A tryptophan in a loop of the target gave this site its character: a broad aromatic surface beside a helix and an edge strand, met by the long third loop of a nanobody. The target was a ketoreductase (KR) domain-containing protein from *Hericium alpestre*, a member of a family that typically reduces ketones using a nicotinamide cofactor. Every structure here was modelled, and every verdict on binding came from a computed prediction, not an experiment.

Target sequence: MGVLFSFLTPTYYRESFPPAPEWTPNNMPDLSGKVVIVTGGNSGIGREAVKCLLKKNAKVYIASRSEERIRRAINELRDETGREALSLQLDLSDLRSVRRAAQEFTSKEPKLDILINNG

Starting nanobody: QVQLQESGGGLEQAGDSLRLSCAASGLTSSNAATGWFRQAPGKEREFVAYIIEIFGITYYTNSVKGRFTISRDNAKNTVYLQMNSLKPEDTAVYYCARIEPGGFAGLQIMIFYWGQGTQVTVSS

Predicted complex (target, then binder):
């Protein structure tokens, strides 16, 4: 499971894949039953991505360093979409935090379907 | 849509070899990472090996290094896991996973496709 979280580092992602086609809110399929992690999903472009994913029925984990900022974003997004994201505390600069987050996630979910790297 | 079919699982004795296959269909991208995860009874699903298909770069978990080899046949859209020197600890359901890149709202995304799994049992 640690290898899945290695894709969260920007260097690893760039080395692993060339650029890829773009989804838009209009062409994104229904994501019922899909599990998504969004790093930095509590603010900015990441938060807008979480909003779109929630509207498409995805199960969305907001992964970032601050549990308080994650909780605030969850509350705001619930008010905006009627759906609630989940929290995953994660500091990408700290390998122990990455390992703990991976273990927490795998205890809750059998698989990961989409990873969005914004943090 | 992308579908993955694992095959080649079975019952083996310790020290034997087995080759798993993961055939992919419905592909929307020529660039991906494909690999294997396994789940033993009562344990979390764990990483085994993967290959970055375009570059041929491979990665292995420590417990299988030197025993397992991942490879790819481009003509068949098939990834193989050659498992040599099998141990009882290798007993698990082996899942193929394919990771395709994408974009959304200017962000880079990774989309995971999973197979249904194939059972590998190694007796002592």
């Amino acid at each position: 499971m640690g290898v899945l979280f290695s894709f969260l580092t920007p260097t690893y992602y760039r080395e692993s894949f060339p650029p890829a086609p773009e989804w838009t809110p209009n062409n994104m399929p229904d994501l019922s039953g899909k599990v998504v992690i969004v790093t930095g999903g509590n603010s900015g472009i990441g938060r807008e991505a979480v909003k779109c994913l929630l509207k498409k029925n995805a199960k969305v984990y907001i992964a970032s360093r601050s549990e308080e900022r994650i909780r605030r974003a969850i509350n705001e997004l619930r008010d905006e979409t009627g759906r609630e994201a989940l929290s995953l505390q994660l500091d990408l600069s700290d390998l122990r935090s990455v390992r703990r987050a991976a273990q927490e996630f795998t205890s809750k979910e059998p698989k990961l379907d989409i990873l969005i790297n914004n943090g | 849509q992308v579908q993955l079919q694992e095959s080649g699982g079975g019952l083996e004795q310790a020290g034997d070899s087995l080759r798993l296959s993961c055939a992919a269909s419905g592909l929307t991208s020529s660039n991906a990472a494909t690999g294997w995860f396994r789940q033993a009874p009562g344990k979390e699903r764990e990483f085994v090996a993967y290959i970055i298909e375009i570059f041929g770069i491979t990665y292995y978990t420590n417990s299988v290094k030197g025993r397992f080899t991942i490879s790819r046949d481009n003509a068949k859209n098939t990834v193989y896991l050659q498992m040599n020197s099998l141990k009882p600890e290798d007993t698990a359901v082996y899942y193929c996973a394919r990771i395709e890149p994408g974009g959304f709202a200017g962000l880079q995304i990774m989309i995971f496709y999973w197979g249904q799994g194939t059972q590998v049992t190694v007796s002592s």

Numbering was sequential along each chain, not an antibody scheme. Replacements were always in the binder, and the residues they touched were the target's. In the starting model, CDR3 did most of the work. F104 sat among W23, M28, A49 and C52, L107 met I45 and I116, and the backbone of Q108, M110 and F112 paired with the strand running through L115 and N117. Each round altered the best design so far.

Round 1 combined P101Y, G102F, I109L and M110W, all in CDR3. P101 had packed on F17 and A20, I109 on W23 and I116, and M110 on F7, Y13, F17 and L115, while G102 made only slight contact. The variant carrying all four was predicted to lose affinity, so the starting design stood. Y101 no longer reached A20 and W110 no longer reached F17, although F102 gained P21 and W23. The added aromatic bulk possibly fitted poorly, but the four changes cannot be separated.

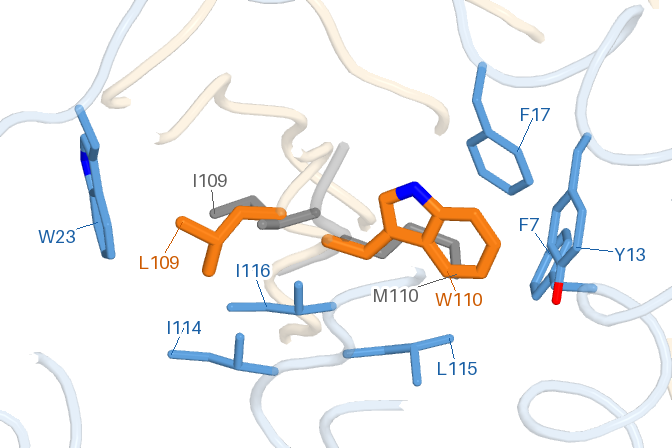
M110W and I109L in the binder, near target residues F7, Y13, F17, W23, I114, L115 and I116 (old side chains gray, new ones orange, target blue). The close-ups each come from a single predicted structure, whose polar contacts are dashed; a bond that most other predictions lack is treated as absent in the text.

Round 2 paired G102Y with F112W. G102 had lain lightly against Y13, A20 and P21, and F112 had packed on L4, L112 and D113, with its backbone bonded to D113. Our reading of the pair was a probable loss of affinity, and a large one; neither replacement was kept. The model gave no dependable placement for either residue, so no contact could explain the result.

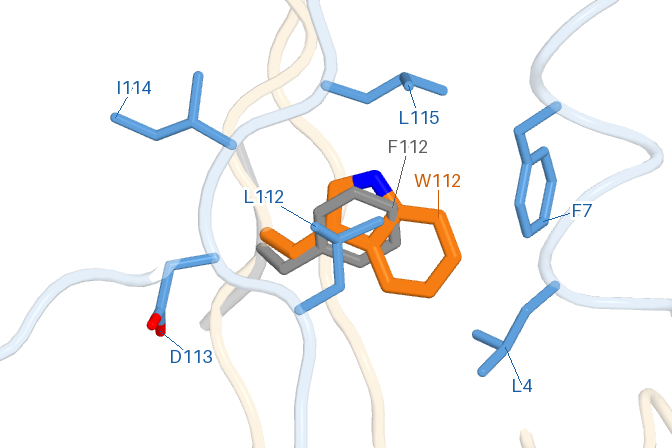
F112W in the binder, near target residues L4, F7, L112, D113, I114 and L115.

Round 3 brought in Q108H and I109D. Q108 had packed on Y13 and paired through its backbone with N117; I109 had rested on W23 and I116. Against the target, the double variant was predicted to perform far worse than the best design so far, which was retained. No reliable pose emerged. A charged aspartate in place of a greasy isoleucine beside W23 and I116 was a plausible cause, though Q108H changed at the same time.

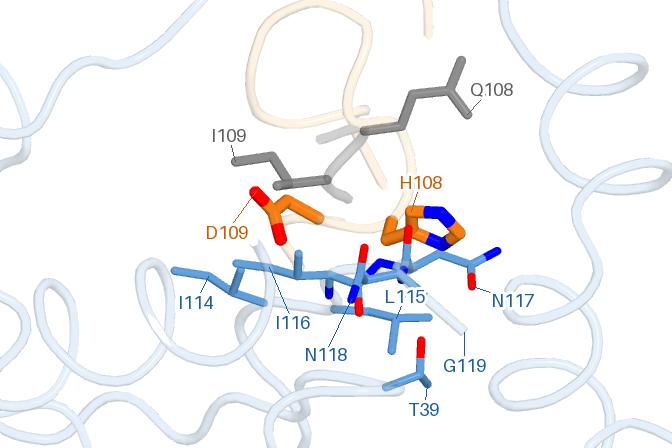
I109D and Q108H laid onto the earlier design's pose, near target residues T39, I114, L115, I116, N117, N118 and G119.

Round 4 joined Y50K, in CDR2, to L107G, in CDR3. Y50 had packed on V3 and F7 and hydrogen-bonded to Y12, and L107 had packed on I45, I116 and N118. Were the binder to take on both, the expected result was a loss of binding, and the best design so far did not change. K50 kept the bond to Y12 but left V3 and F7, while G107 had only faint contact with N117 and N118. Lost hydrophobic surface at both positions probably contributed.

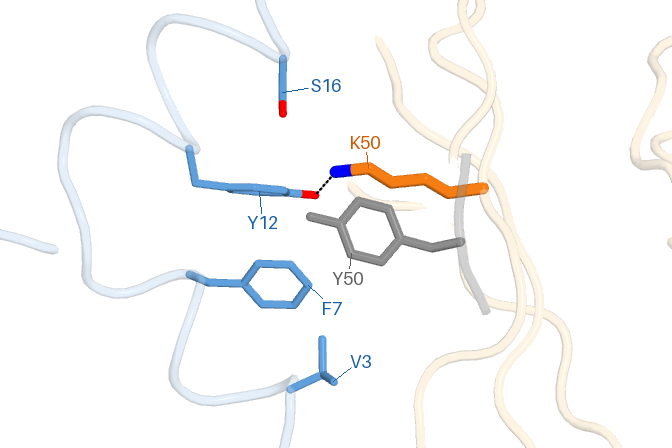
Y50K in the binder, near target residues V3, F7, Y12 and S16.

Round 5 tested G103N with I109L. G103 had paired through its backbone with P21 and W23, and I109 had packed on W23 and I116. With both replacements, the binder was predicted to rank alongside the best design so far, and they were not carried forward. N103 kept the backbone pairing and added a hydrogen bond to E22; L109 held its contacts and reached I114. Exchanging one greasy side chain for another of the same size probably cost little here.

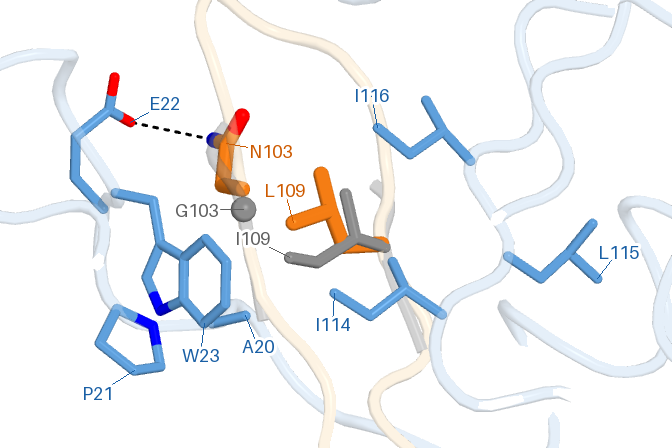
I109L and G103N in the binder, near target residues A20, P21, E22, W23, I114, L115 and I116.

Round 6 gathered N31A, G106L, Q108Y and F112V. N31, in CDR1, had packed on P18; the backbone of G106 had bonded to E22; Q108 and F112 had the contacts described above. The fourfold variant was predicted to keep its affinity, and the earlier design was retained. A31 lost its contact and Y108 its backbone pairing with N117, but L106 gained I45, and V112 kept its backbone pairing with D113. Gains and losses may have offset one another.

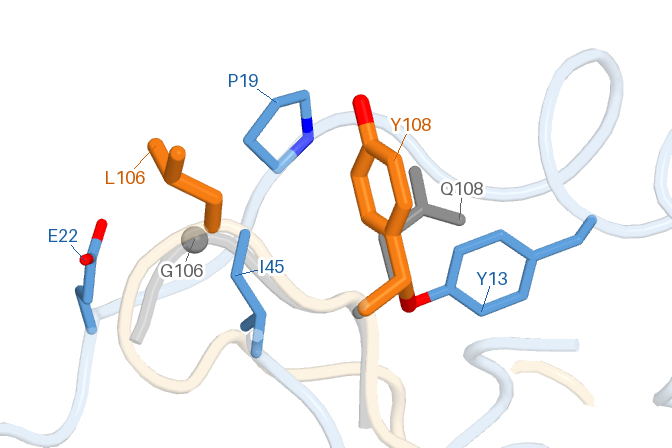
Q108Y and G106L in the binder, near target residues Y13, P19, E22 and I45.

Round 7 put acids at two CDR3 positions, F104D and M110E. F104 had filled the space among W23, T24, P25, M28, A49 and C52, and M110 had packed on F7, Y13, F17 and L115. Our reading was a probable and large loss of affinity, so neither was adopted. No trustworthy pose was obtained. Placing negative charge where two hydrophobic side chains had been buried was the likely trouble.

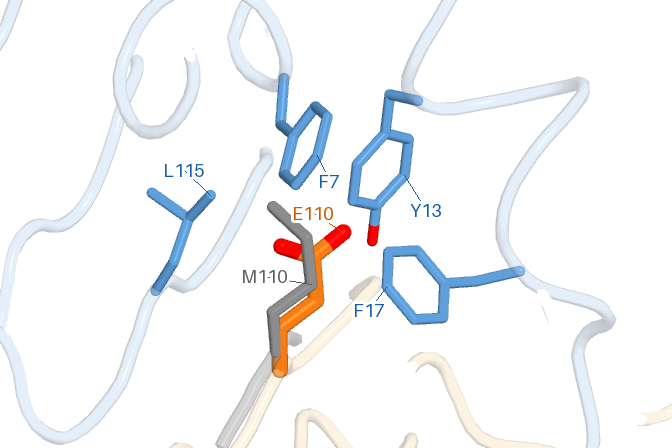
M110E in the binder, near target residues F7, Y13, F17 and L115.

Round 8 combined P101D, G102R, L107I and Q108K. P101 had touched F17 and A20, G102 very little, L107 had met I45, I116 and N118, and Q108 had met Y13 and N117. Against the target, this form was predicted to perform far better than the best design so far and replaced it. D101 formed a salt bridge with R14 and a hydrogen bond to S16, R102 packed on P21 and W23, and I107 stayed on I45 and I116. K108 bonded to the backbone of R14 despite their like charges. The acid facing R14 was a probable contributor, but the four were never separated.

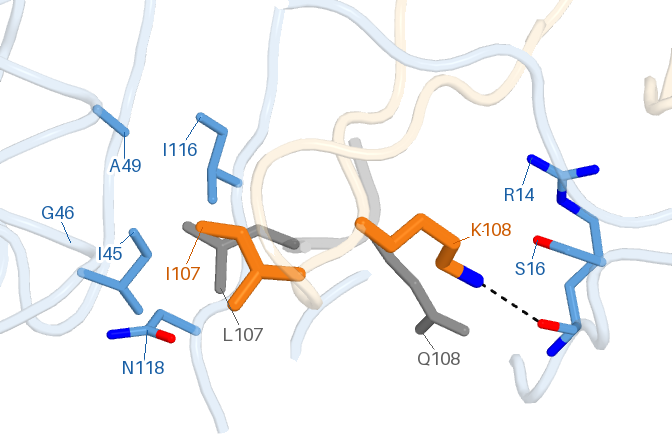
L107I and Q108K in the binder, near target residues R14, S16, I45, G46, A49, I116 and N118.

Round 9 applied I107L and I109L to this new design. I107 had packed on I45 and I116, and I109 on W23 and I116. Were the binder to take on both leucines, the expected result was a large loss of binding, and both isoleucines stayed. Yet L107 kept its contacts and added N118, and L109 added I114. The contacts do not account for the drop.

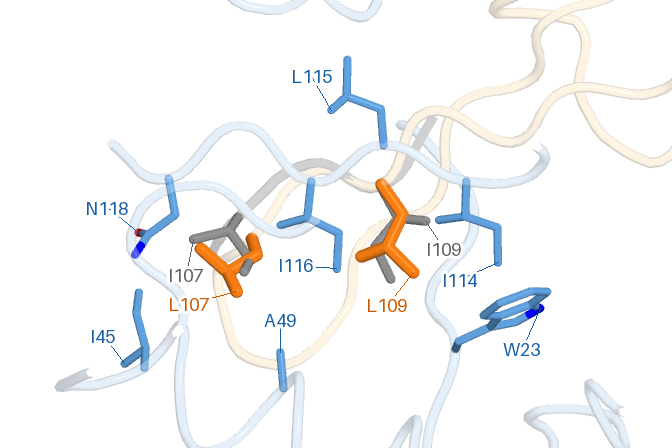
I107L and I109L in the binder, near target residues W23, I45, A49, I114, L115, I116 and N118.

Round 10 paired F104Y with K108D. F104 had packed on W23, M28, I45, E48, A49 and C52, and K108 had bonded to the backbone of R14. With both in place, the binder was predicted to rank far below the best design so far, which was unchanged. Y104 lost W23, I45 and E48, and D108 lost the bond to R14. The tyrosine's added polarity in a largely hydrophobic pocket may have hurt, alongside the lost lysine bond.

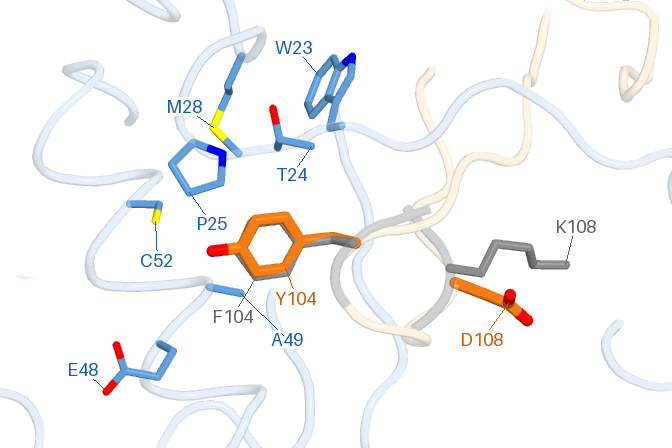
F104Y and K108D in the binder, near target residues W23, T24, P25, M28, E48, A49 and C52.

Round 11 set Y59R, in CDR2, beside F104D. Y59 had only grazed Y13, whereas F104 had its full set of pocket contacts. The double variant was predicted to lose much of its affinity, and F104 and Y59 remained. Neither new residue was placed with confidence. The acid in the hydrophobic pocket was the likelier cause, since Y59 had contributed so little contact.

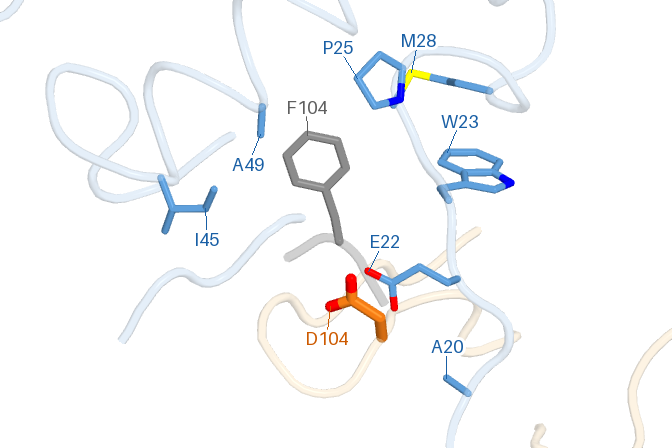
F104D laid onto the earlier design's pose, near target residues A20, E22, W23, P25, M28, I45 and A49.

Round 12 changed four CDR3 residues: I99Y, F104Q, A105W and I107E. I99 had packed on F7, F104 had filled its pocket, A105 had touched I45 while its backbone bonded to E22, and I107 had packed on I45 and I116. Our reading was a probable, large loss of affinity, and none was kept. Again the model settled on no clear pose. Polar or charged groups at two greasy positions offered a plausible reason.

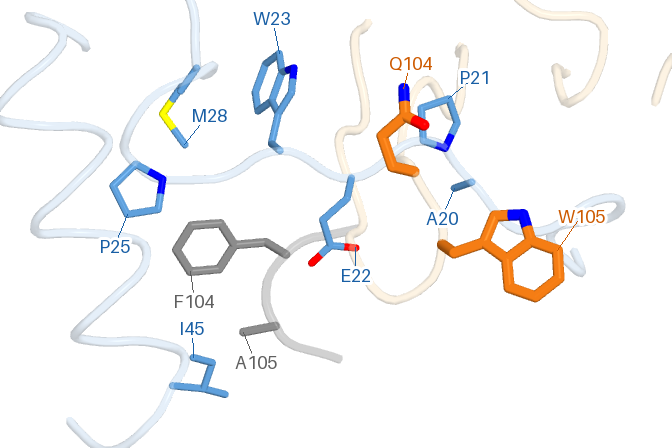
F104Q and A105W laid onto the earlier design's pose, near target residues A20, P21, E22, W23, P25, M28 and I45.

Round 13 joined N31D to A105G. N31 had packed on S16 and bonded to the backbone of P18; A105 had the contacts just given. Against the target, this form was predicted to perform better than the best design so far and took its place. D31 made a salt bridge with R14, bonded to the backbone of F17 and packed on F17. G105 gave up I45 but kept its backbone bond to E22. A second acid near R14 probably helped, though A105G came with it.

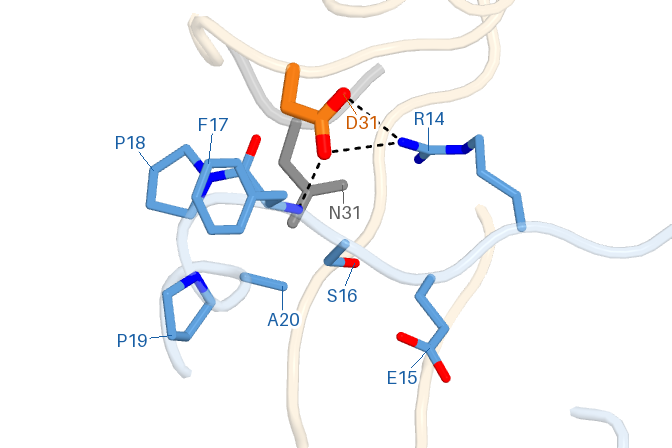
N31D in the binder, near target residues R14, E15, S16, F17, P18, P19 and A20.

Round 14 tried G103F with F104L. G103 had its backbone pairing with P21 and W23, and F104 had packed on M28, I45, E48, A49 and C52. Were the binder to take on both, the expected result was a loss of binding, so the design from round 13 stood. F103 kept the pairing and added A20 and E22, but L104 no longer met I45 or E48. The smaller, non-aromatic leucine probably filled the pocket less well.

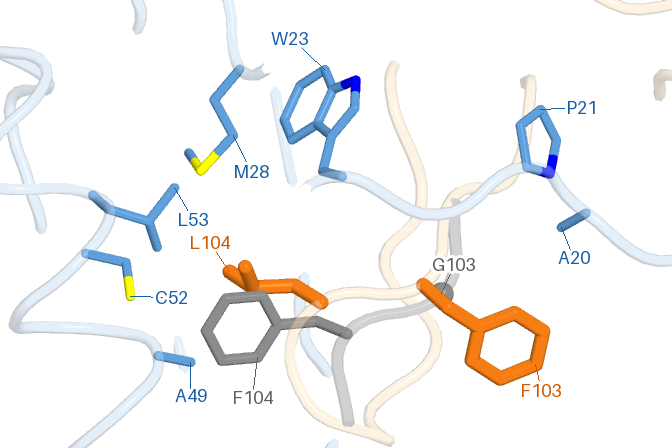
F104L and G103F in the binder, near target residues A20, P21, W23, M28, A49, C52 and L53.

Round 15 combined D101E, G103F, K108G and I109V. D101 had its salt bridge with R14 and bond to S16, K108 its bond to the backbone of R14, I109 its packing on W23 and I116, and G103 its backbone pairing. With all four, the binder was predicted to rank far below the best design so far, and none was retained. E101 met only A20, G108 lost the bond to R14, and even the unaltered D31 lost its contacts with R14 and F17. The loss of charge pairing around R14 was a likely factor.

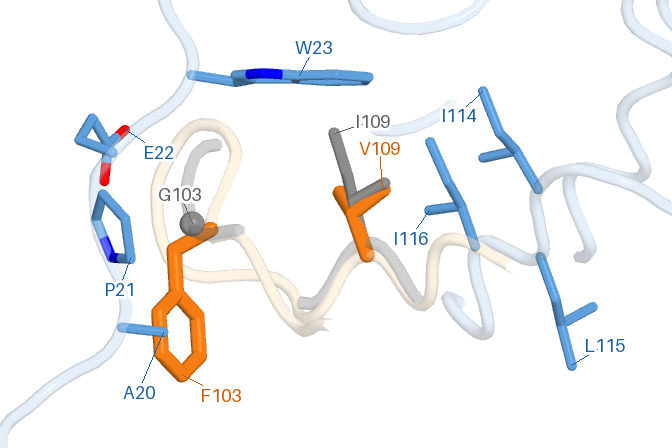
G103F and I109V in the binder, near target residues A20, P21, E22, W23, I114, L115 and I116.

Round 16 paired E100D with K108R. E100 had barely met R14, and K108 had bonded to that residue's backbone. The double variant was predicted to lose much of its affinity, and neither change was kept. D100 made no lasting contact. R108 packed on R14, like charge against like, without the backbone bond, and D31 again lost its contacts with R14 and F17. Crowding a second arginine against R14 may have disturbed that pairing.

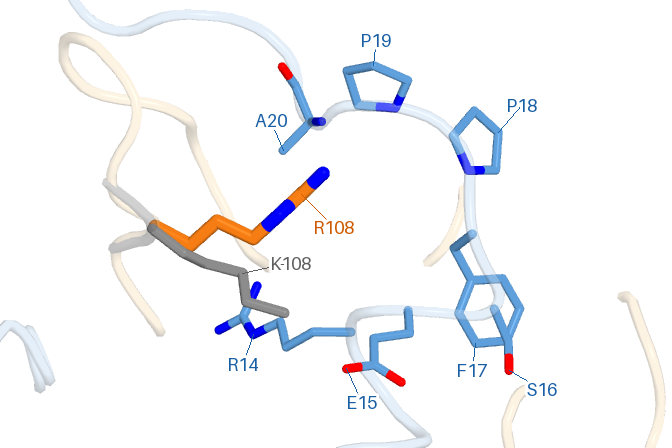
K108R in the binder, near target residues R14, E15, S16, F17, P18, P19 and A20.

The overall best was therefore the design from round 13, which carried N31D, P101D, G102R, A105G, L107I and Q108K and was predicted to bind far better than the start.

Final nanobody: QVQLQESGGGLEQAGDSLRLSCAASGLTSSDAATGWFRQAPGKEREFVAYIIEIFGITYYTNSVKGRFTISRDNAKNTVYLQMNSLKPEDTAVYYCARIEDRGFGGIKIMIFYWGQGTQVTVSS

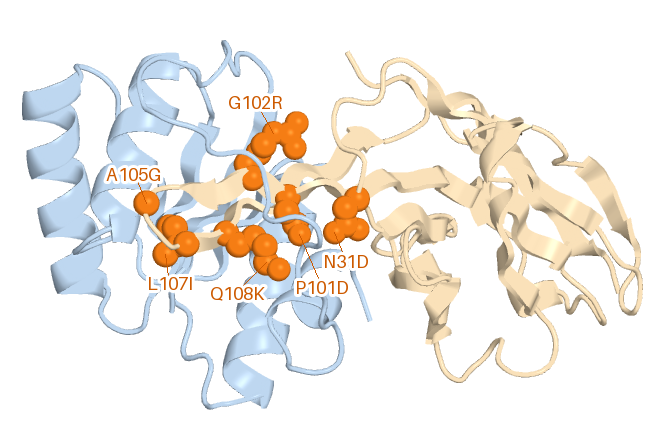
The whole final complex, target pale blue and binder pale orange, with the side chains that differ from the start as orange spheres.

Taken together, the predictions favored a binder with a greasy core and a charged rim. Position 104 called for phenylalanine in the pocket of M28, I45, A49 and C52; aspartate, glutamine, tyrosine and leucine there all appeared only in variants predicted to be weaker. Position 107 suited isoleucine against I45 and I116, and glycine or glutamate there accompanied losses. Positions 109 and 110 favored uncharged, hydrophobic side chains near W23 and L115, although leucine at 109 was harmless in one setting and part of a loss in two others. Around R14, aspartates at 31 and 101 and lysine at 108 formed the favored set; glutamate at 101, and aspartate, glycine or arginine at 108, came with large predicted losses. Position 103 worked through its backbone and tolerated asparagine, while phenylalanine there featured only in losses. The things to avoid were acids in the hydrophobic core and changes that disturb the pairing with R14. Because every round changed at least two residues, these preferences remain inferences about positions, not proven effects of single replacements.